# Fitting a nanobody to a lipoyl-binding domain

The target, a lipoyl-binding domain-containing protein from Pseudomonadota: MSEIRIPEDCWDDDSEGAISTWYFDDGDKVESGDVVCEVMNEKVSTEITAPASGLLKIAVPAETPVKKGAVIASVSS

The starting nanobody: EVQLLESGGGLVQPGGSLRLSCAASGFTFSDYTMYWVRQAPGKGPEWVSTILSDDGSTYYADSVKGRFTISRDNSKNTLYLQMNSLRAEDTAVYYCAKLPEGSVGIERLYRGQGTLVTVSS

Predicted complex (target, then binder):
């Protein structure tokens, strides 16, 4: 099991952003390196990749306020 | 017919506790990741907590970590939220929710009618 986090360096300040979209459904198979979602604040948009191959389990729905460093999903093998 | 029925809300003083329940039917409850979301008056929905279907791992919004505990009883098709150390900012309608197939946004969650939690002195 590997956790997917919003990187601490996604943007410069402590503002909240949001997951703008998930590219896979909960329970979908993903491969390491797949872009699984896009996160953004007012200024920055960043693609987040899967750290491992396995089933994507979505902890945080899209369009919800999130902070840098938050766990947003996991990949279970 | 997915049905989610929340209960356990009420009026409580700051520092108090409540336990919310959600009765689920119309789907194989144990197969689905389950969520609590809340909506304060005049605000959009806010994700509160998640419990995964596979290993039961739990996740919490920063605003509730250490105070709220999500749990589930798959034999009773019931989701729970234990809320401790309640604060005025926790005042909201709380919804039990699941993701529909093909949708992952908070606005598109299947959710019940909700149960009102009011935290006020």
């Amino acid at each position: 099991m590997s956790e997917i986090r919003i990187p601490e360096d996604c943007w410069d300040d402590d503002s909240e952003g949001a997951i703008s979209t998930w590219y896979f459904d909960d329970g979908d198979k993903v491969e390491s390196g797949d872009v699984v979602c896009e996160v953004m604040n007012e200024k920055v948009s960043t693609e987040i990749t899967a750290p491992a191959s396995g089933l994507l389990k979505i902890a945080v729905p899209a369009e919800t306020p999130v902070k840098k460093g938050a766990v947003i999903a996991s990949v279970s093998s | 017919e997915v049905q989610l029925l929340e209960s356990g809300g009420g009026l409580v003083q700051p520092g108090g506790s409540l336990r919310l329940s959600c009765a689920a039917s119309g789907f194989t409850f144990s197969d689905y990741t389950m969520y609590w979301v809340r909506q304060a008056p005049g605000k959009g929905p806010e994700w509160v907590s998640t419990i995964l279907s596979d290993d039961g791992s739990t996740y919490y919004a920063d605003s509730v970590k250490g105070r709220f505990t999500i749990s589930r009883d798959n034999s009773k098709n019931t989701l729970y939220l234990q809320m401790n150390s309640l604060r005025a900012e926790d005042t909201a309608v709380y919804y039990c929710a699941k993701l529909p197939e093909g949708s992952v946004g908070i606005e598109r969650l299947y959710r019940g009618q909700g149960t009102l939690v009011t935290v006020s002195s």

The site centers on target K57 and I58, in a strand, and the following loop from A59 to T64, with W22 and the acidic D25 and D26 nearby. The nanobody's Y35, W47 and T50 hydrogen-bond to the target backbone at I58 and A59. Its CDR2 loop faces target K57, while CDR3 pairs with the backbone of target A62. All structures and binding changes described here are predicted, not measured.

Each trial alters the working design, the best variant so far. Substitutions are always in the nanobody.

## CDR2 and the target strand

Trial 1 makes L52F, replacing a leucine that rests against target K57. The predicted change in binding is an increase, and F52 is kept. The phenylalanine spans target K57, I58 and A59, although the neighboring S53 of the nanobody loses its hydrogen bond to K57. The broad ring probably covers this stretch more fully than leucine can.

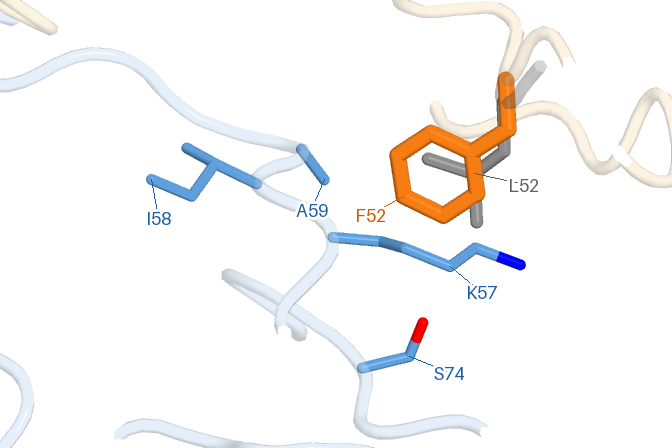
L52F, with the old side chain in gray, the new one in orange, and target K57, I58, A59 and S74 in blue. Each close-up shows one of several predicted models, with close polar atoms joined by dashes; the discussion ignores those that don't recur across predictions.

## CDR3 and the loop around target A62

Trial 2 makes T33S+G105S. T33 hydrogen-bonds to target D26, and G105 only grazes target P61 and A62. As modeled, the pair appears to enhance binding, so both join the working design. S33 has no steady contact, but S105 lies against target A62, and the nanobody's V104 now reaches target P61. A closer CDR3 fit may be responsible, though neither substitution is tested alone.

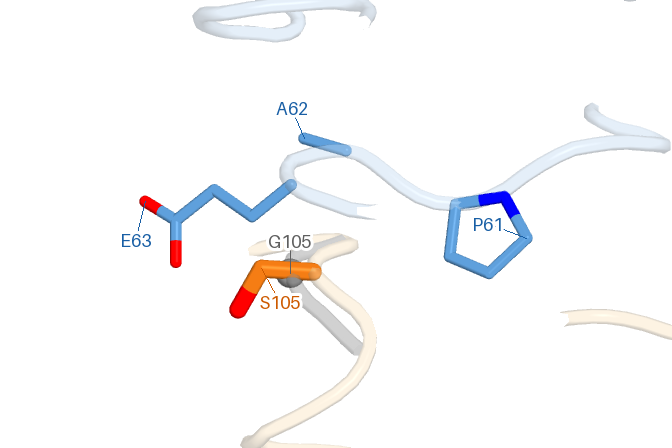
G105S beside target P61, A62 and E63.

Trial 3 makes S105G+I106L+E107G. S105 touches target A62; I106 pairs its backbone with that residue and contacts target P61, E63 and T64; E107 has no steady partner. Predicted affinity declines from that of the working design, which stays as it is. The pose shifts: G107 takes over the backbone bond to target A62, L106 pairs with the backbone of target W22, and G105 makes only glancing contact. The nanobody's V104 leaves target I58 and P61, so the new hydrogen bonds may not repay the lost nonpolar contact.

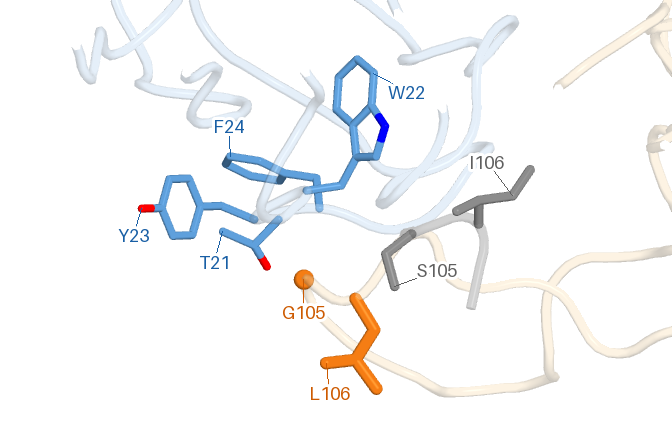
I106L and S105G near target T21, W22, Y23 and F24, with the old binder laid onto the new pose.

Trial 4 makes V104S+I106L. V104 lies against target I58 and P61, and I106 against target P61, E63 and T64. The computed change in binding is a large decrease. Both positions keep their backbone bonds to target A62, but S104 touches target W22 instead of I58 and P61, and L106 loses target E63. The nanobody's E107 also comes close to that glutamate. Lost hydrophobic contact and like-charge repulsion could both contribute.

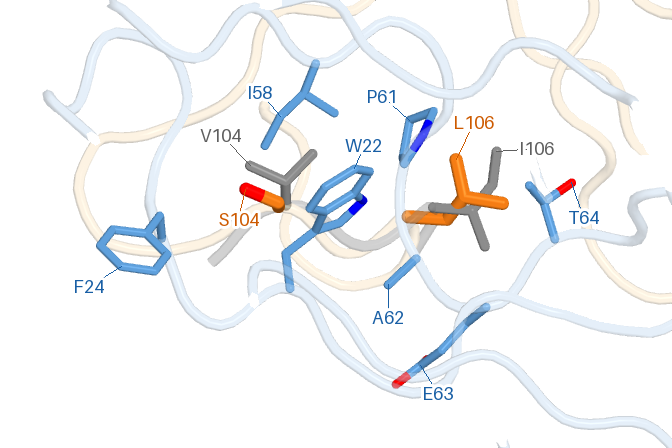
V104S+I106L among target W22, I58, P61, A62, E63 and T64.

Trial 5 makes F52I+I106P+L109A. F52 covers target K57 to A59, I106 holds the target's A62 loop, and L109 brushes target P61. In the model, this combination appears to impair binding severely. I52 reaches only target K57, and neither P106 nor A109 keeps a steady contact. Proline has no backbone NH to donate and restricts loop shape, which may explain the lost bond to target A62, but its share of the outcome is not isolated.

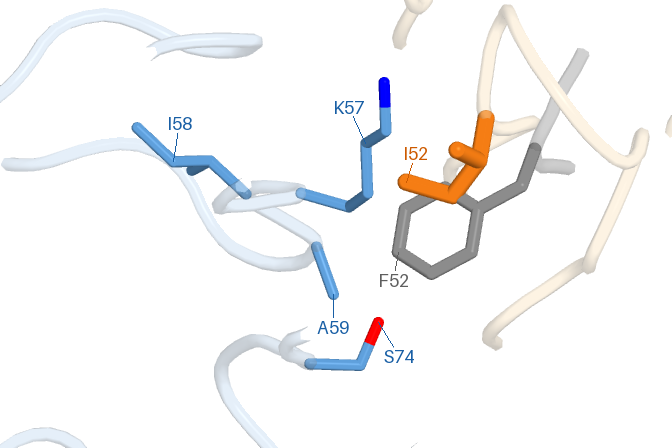
F52I beside target K57, I58, A59 and S74.

Trial 6 makes F52H+V104F+S105W. On the target, the old residues touch K57 to A59, then I58, P61 and A62, and A62 alone, respectively. Expected affinity falls far below that of the working design. The nanobody cannot be placed reliably, so no contacts explain the result. Two bulky rings may crowd CDR3, but the histidine could also matter.

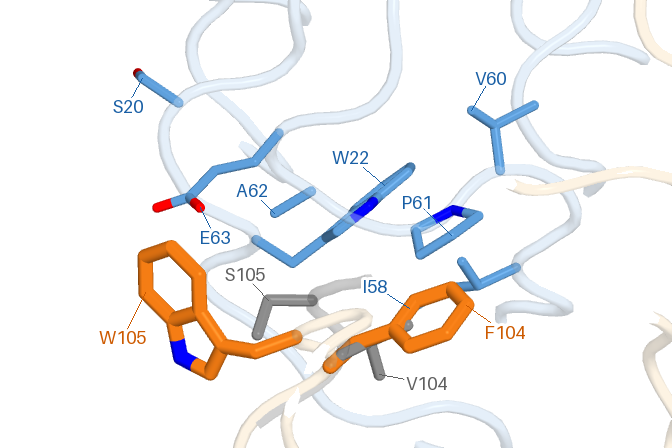
V104F and S105W with target W22, I58, P61, A62 and E63.

Trial 7 makes I106L alone, replacing the isoleucine that meets target P61, E63 and T64. The predicted change in binding is a large decrease. L106 retains only target P61, and the backbone bond to A62 disappears, as does the bond from the nanobody's W47 to target T64. In this loop arrangement, isoleucine's branch near the backbone seems to give a fit that its isomer cannot. This substitution could account for much of the loss in trial 4.

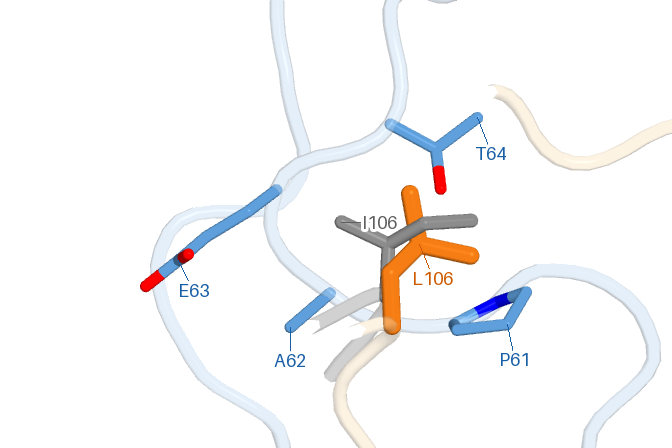
I106L beside target P61, A62, E63 and T64.

Trial 8 makes P100L+I106L+E107G. Of the old residues, only I106 has steady contacts, along target P61 to T64. The modeled combination appears to enhance binding, and all three substitutions are carried forward. The pose shifts, and L106 now lies across target W22, Y23, F24 and D25. G107 supplies the backbone bond to target A62, and the nanobody's R108 forms a salt bridge with target E63. Its S33 gains a hydrogen bond to target D26, while L100 has no steady partner.

Glycine's flexibility, together with the removal of a negative charge near an acidic surface, plausibly lets CDR3 settle where leucine is useful. Yet trial 3 also contains I106L+E107G, so the pair is not sufficient: gaining L100, keeping S105, or both must matter too.

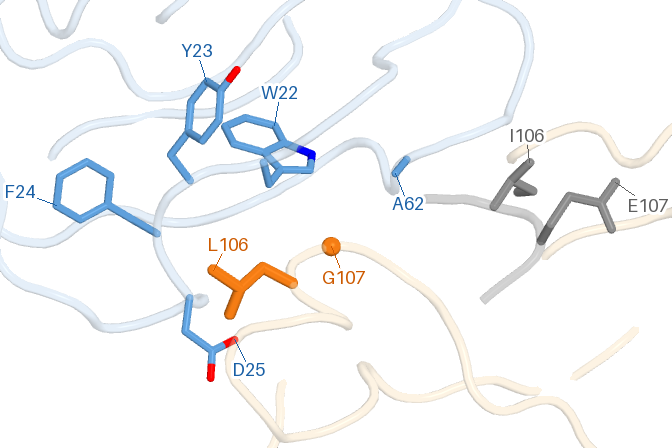
I106L and E107G with target W22, Y23, F24, D25 and A62, the old binder laid onto the new pose.

## The charged flanks at target K57 and E63

Trial 9 makes F52L+G107R. F52 spans target K57 to A59, and G107 bonds to the backbone of target A62. Predicted affinity drops steeply from that of the working design. In a shifted pose, R107 forms a salt bridge with target E63 but lacks the A62 bond, and L52 touches only target K57. The new charge pair apparently cannot offset these losses, and trial 1 suggests that leucine bears part of the cost.

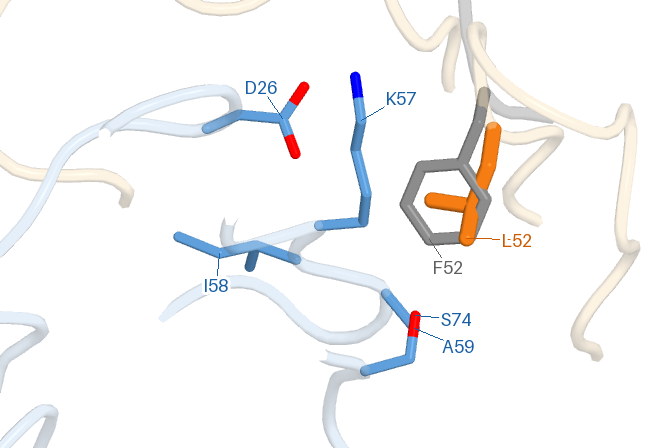
F52L beside target D26, K57, I58 and A59.

Trial 10 makes D55E+Y59F. D55 forms a salt bridge with target K57, while Y59 hydrogen-bonds to target E3 and rests on target A59 and V71. The computed change in binding is a large decrease. The pose moves, E55 finds no steady partner, and F59 keeps the ring contacts without the hydrogen bond. Both substitutions look conservative, yet each removes a polar link, and either may be costly.

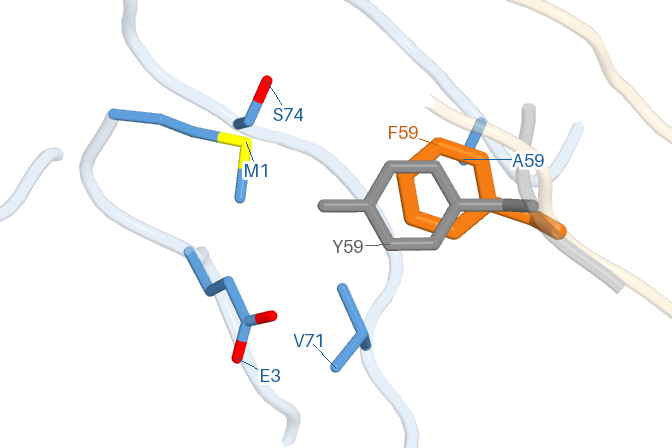
Y59F with target E3, A59, V71 and S74.

Trial 11 makes S33F in CDR1, where the serine hydrogen-bonds to target D26. As modeled, it appears to impair binding greatly. F33 touches target D26 and K57, but the pose changes, and the nanobody's Y35 and W47 lose their bonds to the target backbone at I58 and A59. The ring probably needs more room than serine or threonine and displaces these anchors.

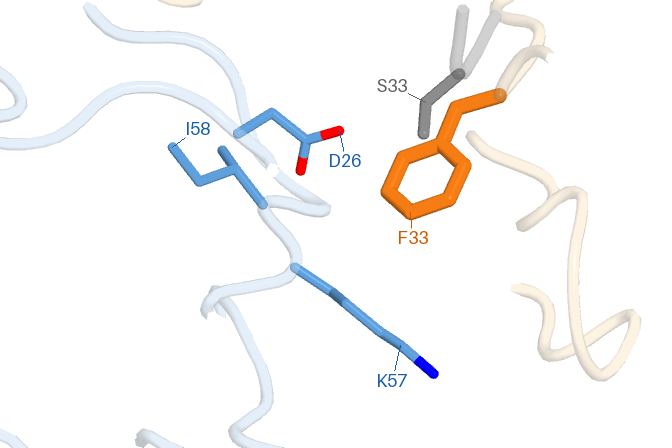
S33F beside target D26, K57 and I58.

Trial 12 makes G107S+L109M. G107 pairs with target A62, and L109 sits against target P61. Expected affinity is far lower than in the working design. M109 preserves the P61 contact, but S107 bonds to target E63 instead of A62, and the nanobody's L106 leaves target W22, Y23 and F24. A side chain at 107 may disfavor the loop shape that seats L106, although an effect of the methionine is not excluded.

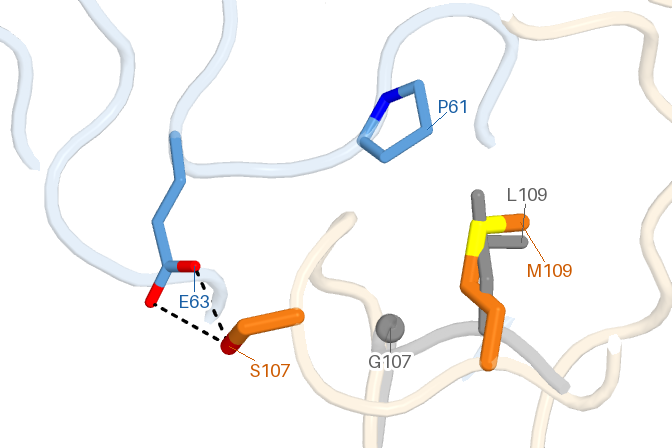
G107S+L109M near target P61 and E63, with the old binder laid onto the new pose.

Trial 13 makes F52Y+G107S, altering the ring over target K57 to A59 and the glycine paired with target A62. The predicted change in binding is a large decrease. No trustworthy arrangement of the complex emerges, so contacts offer no explanation. Because G107S is shared with trial 12, the tyrosine hydroxyl cannot be singled out.

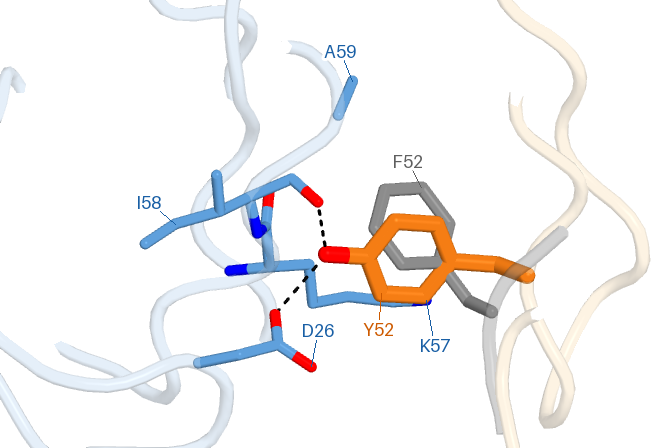
F52Y with target D26, K57, I58 and A59.

Trial 14 makes D55W, replacing an aspartate that is salt-bridged to target K57. The modeled substitution appears to weaken binding sharply. W55 has no steady contact, and as the pose shifts, the nanobody's D54 no longer rests against target K57 and its Y59 loses the bond to target E3. Together with trial 10, this suggests that a short acidic side chain suits the lysine, though tryptophan's bulk may also interfere.

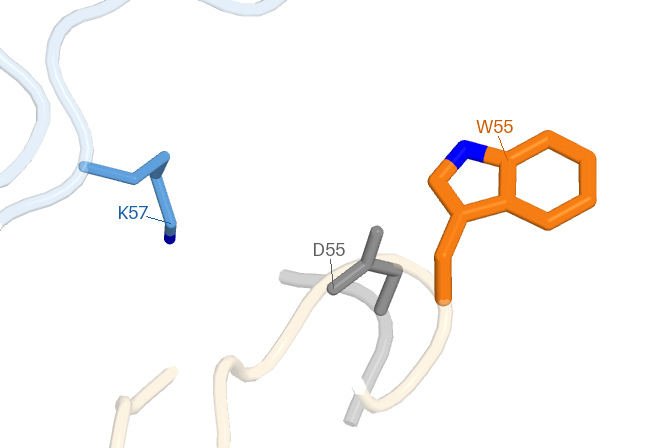
D55W beside target K57.

Trial 15 makes F52L+L106I+R108S. F52 covers target K57 to A59, L106 covers target W22 to D25, and R108 pairs with target E63. Computed affinity declines greatly from that of the working design. L52 keeps only target K57, I106 merely skims target A62, and S108 has no steady partner. The nanobody's D54 and D55 also lose their salt bridges to target K57. Both flanks seem to loosen, and the loss cannot be assigned to one substitution.

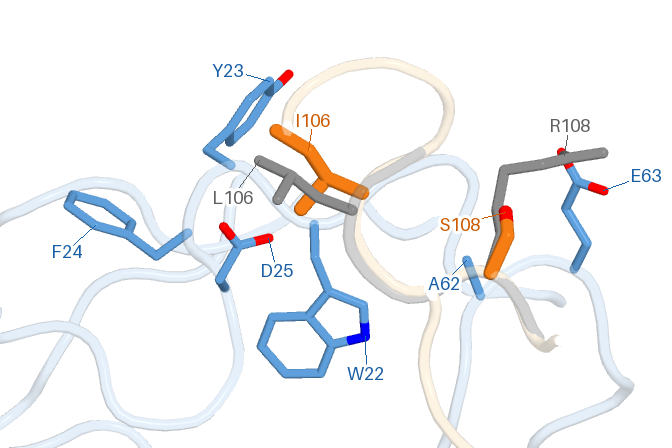
L106I and R108S with target W22, Y23, F24, D25, A62 and E63.

Trial 16 makes F52N, replacing the ring that lies along target K57, I58 and A59. The predicted change in binding is a large decrease. N52 touches only target K57, and the nanobody's Y59 trades its contacts with target E3 and V71 for a hydrogen bond to target S74. A small polar side chain probably leaves the strand poorly covered and lets nearby contacts slip.

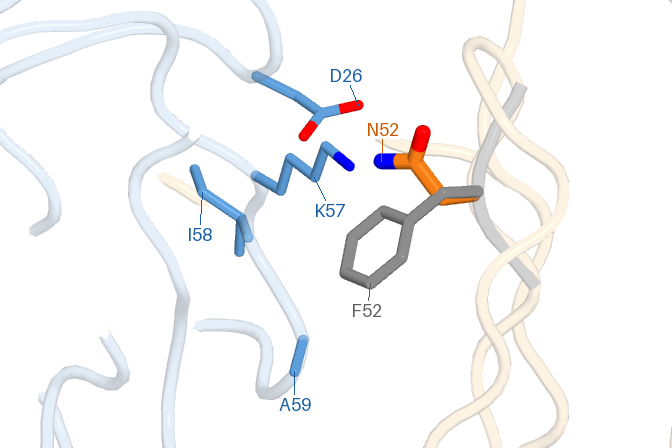
F52N beside target D26, K57, I58 and A59.

## The whole interface

The best design comes from trial 8 and carries T33S+L52F+P100L+G105S+I106L+E107G. It is predicted to bind far better than the start, through a confidently modeled interface.

Its sequence: EVQLLESGGGLVQPGGSLRLSCAASGFTFSDYSMYWVRQAPGKGPEWVSTIFSDDGSTYYADSVKGRFTISRDNSKNTLYLQMNSLRAEDTAVYYCAKLLEGSVSLGRLYRGQGTLVTVSS

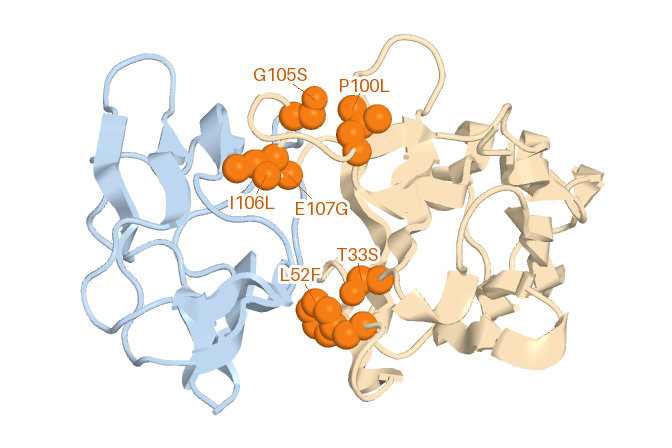
The final complex, with the target in pale blue, the nanobody in pale orange, and side chains that differ from the start as orange spheres.

Along target K57 to A59, the predictions favor phenylalanine at nanobody position 52, with Y35, W47 and T50 bonded to the target backbone. They favor aspartates at 54 and 55 facing target K57, a small hydroxyl-bearing residue at 33 beside target D26, and tyrosine at 59 reaching target E3.

In CDR3, they favor leucine at 106 over target W22 to D25, glycine at 107 paired with target A62, arginine at 108 opposite target E63, and a nonpolar residue at 109 on target P61. This arrangement is favored as a set, with L100 and S105 present; in the earlier loop arrangement, isoleucine suits position 106 far better.

The predictions argue against smaller residues at 52, bulky rings at 33 or 55, and I106L without its accompanying loop changes. Replacing G107 also looks unfavorable, although that evidence comes only from combined substitutions.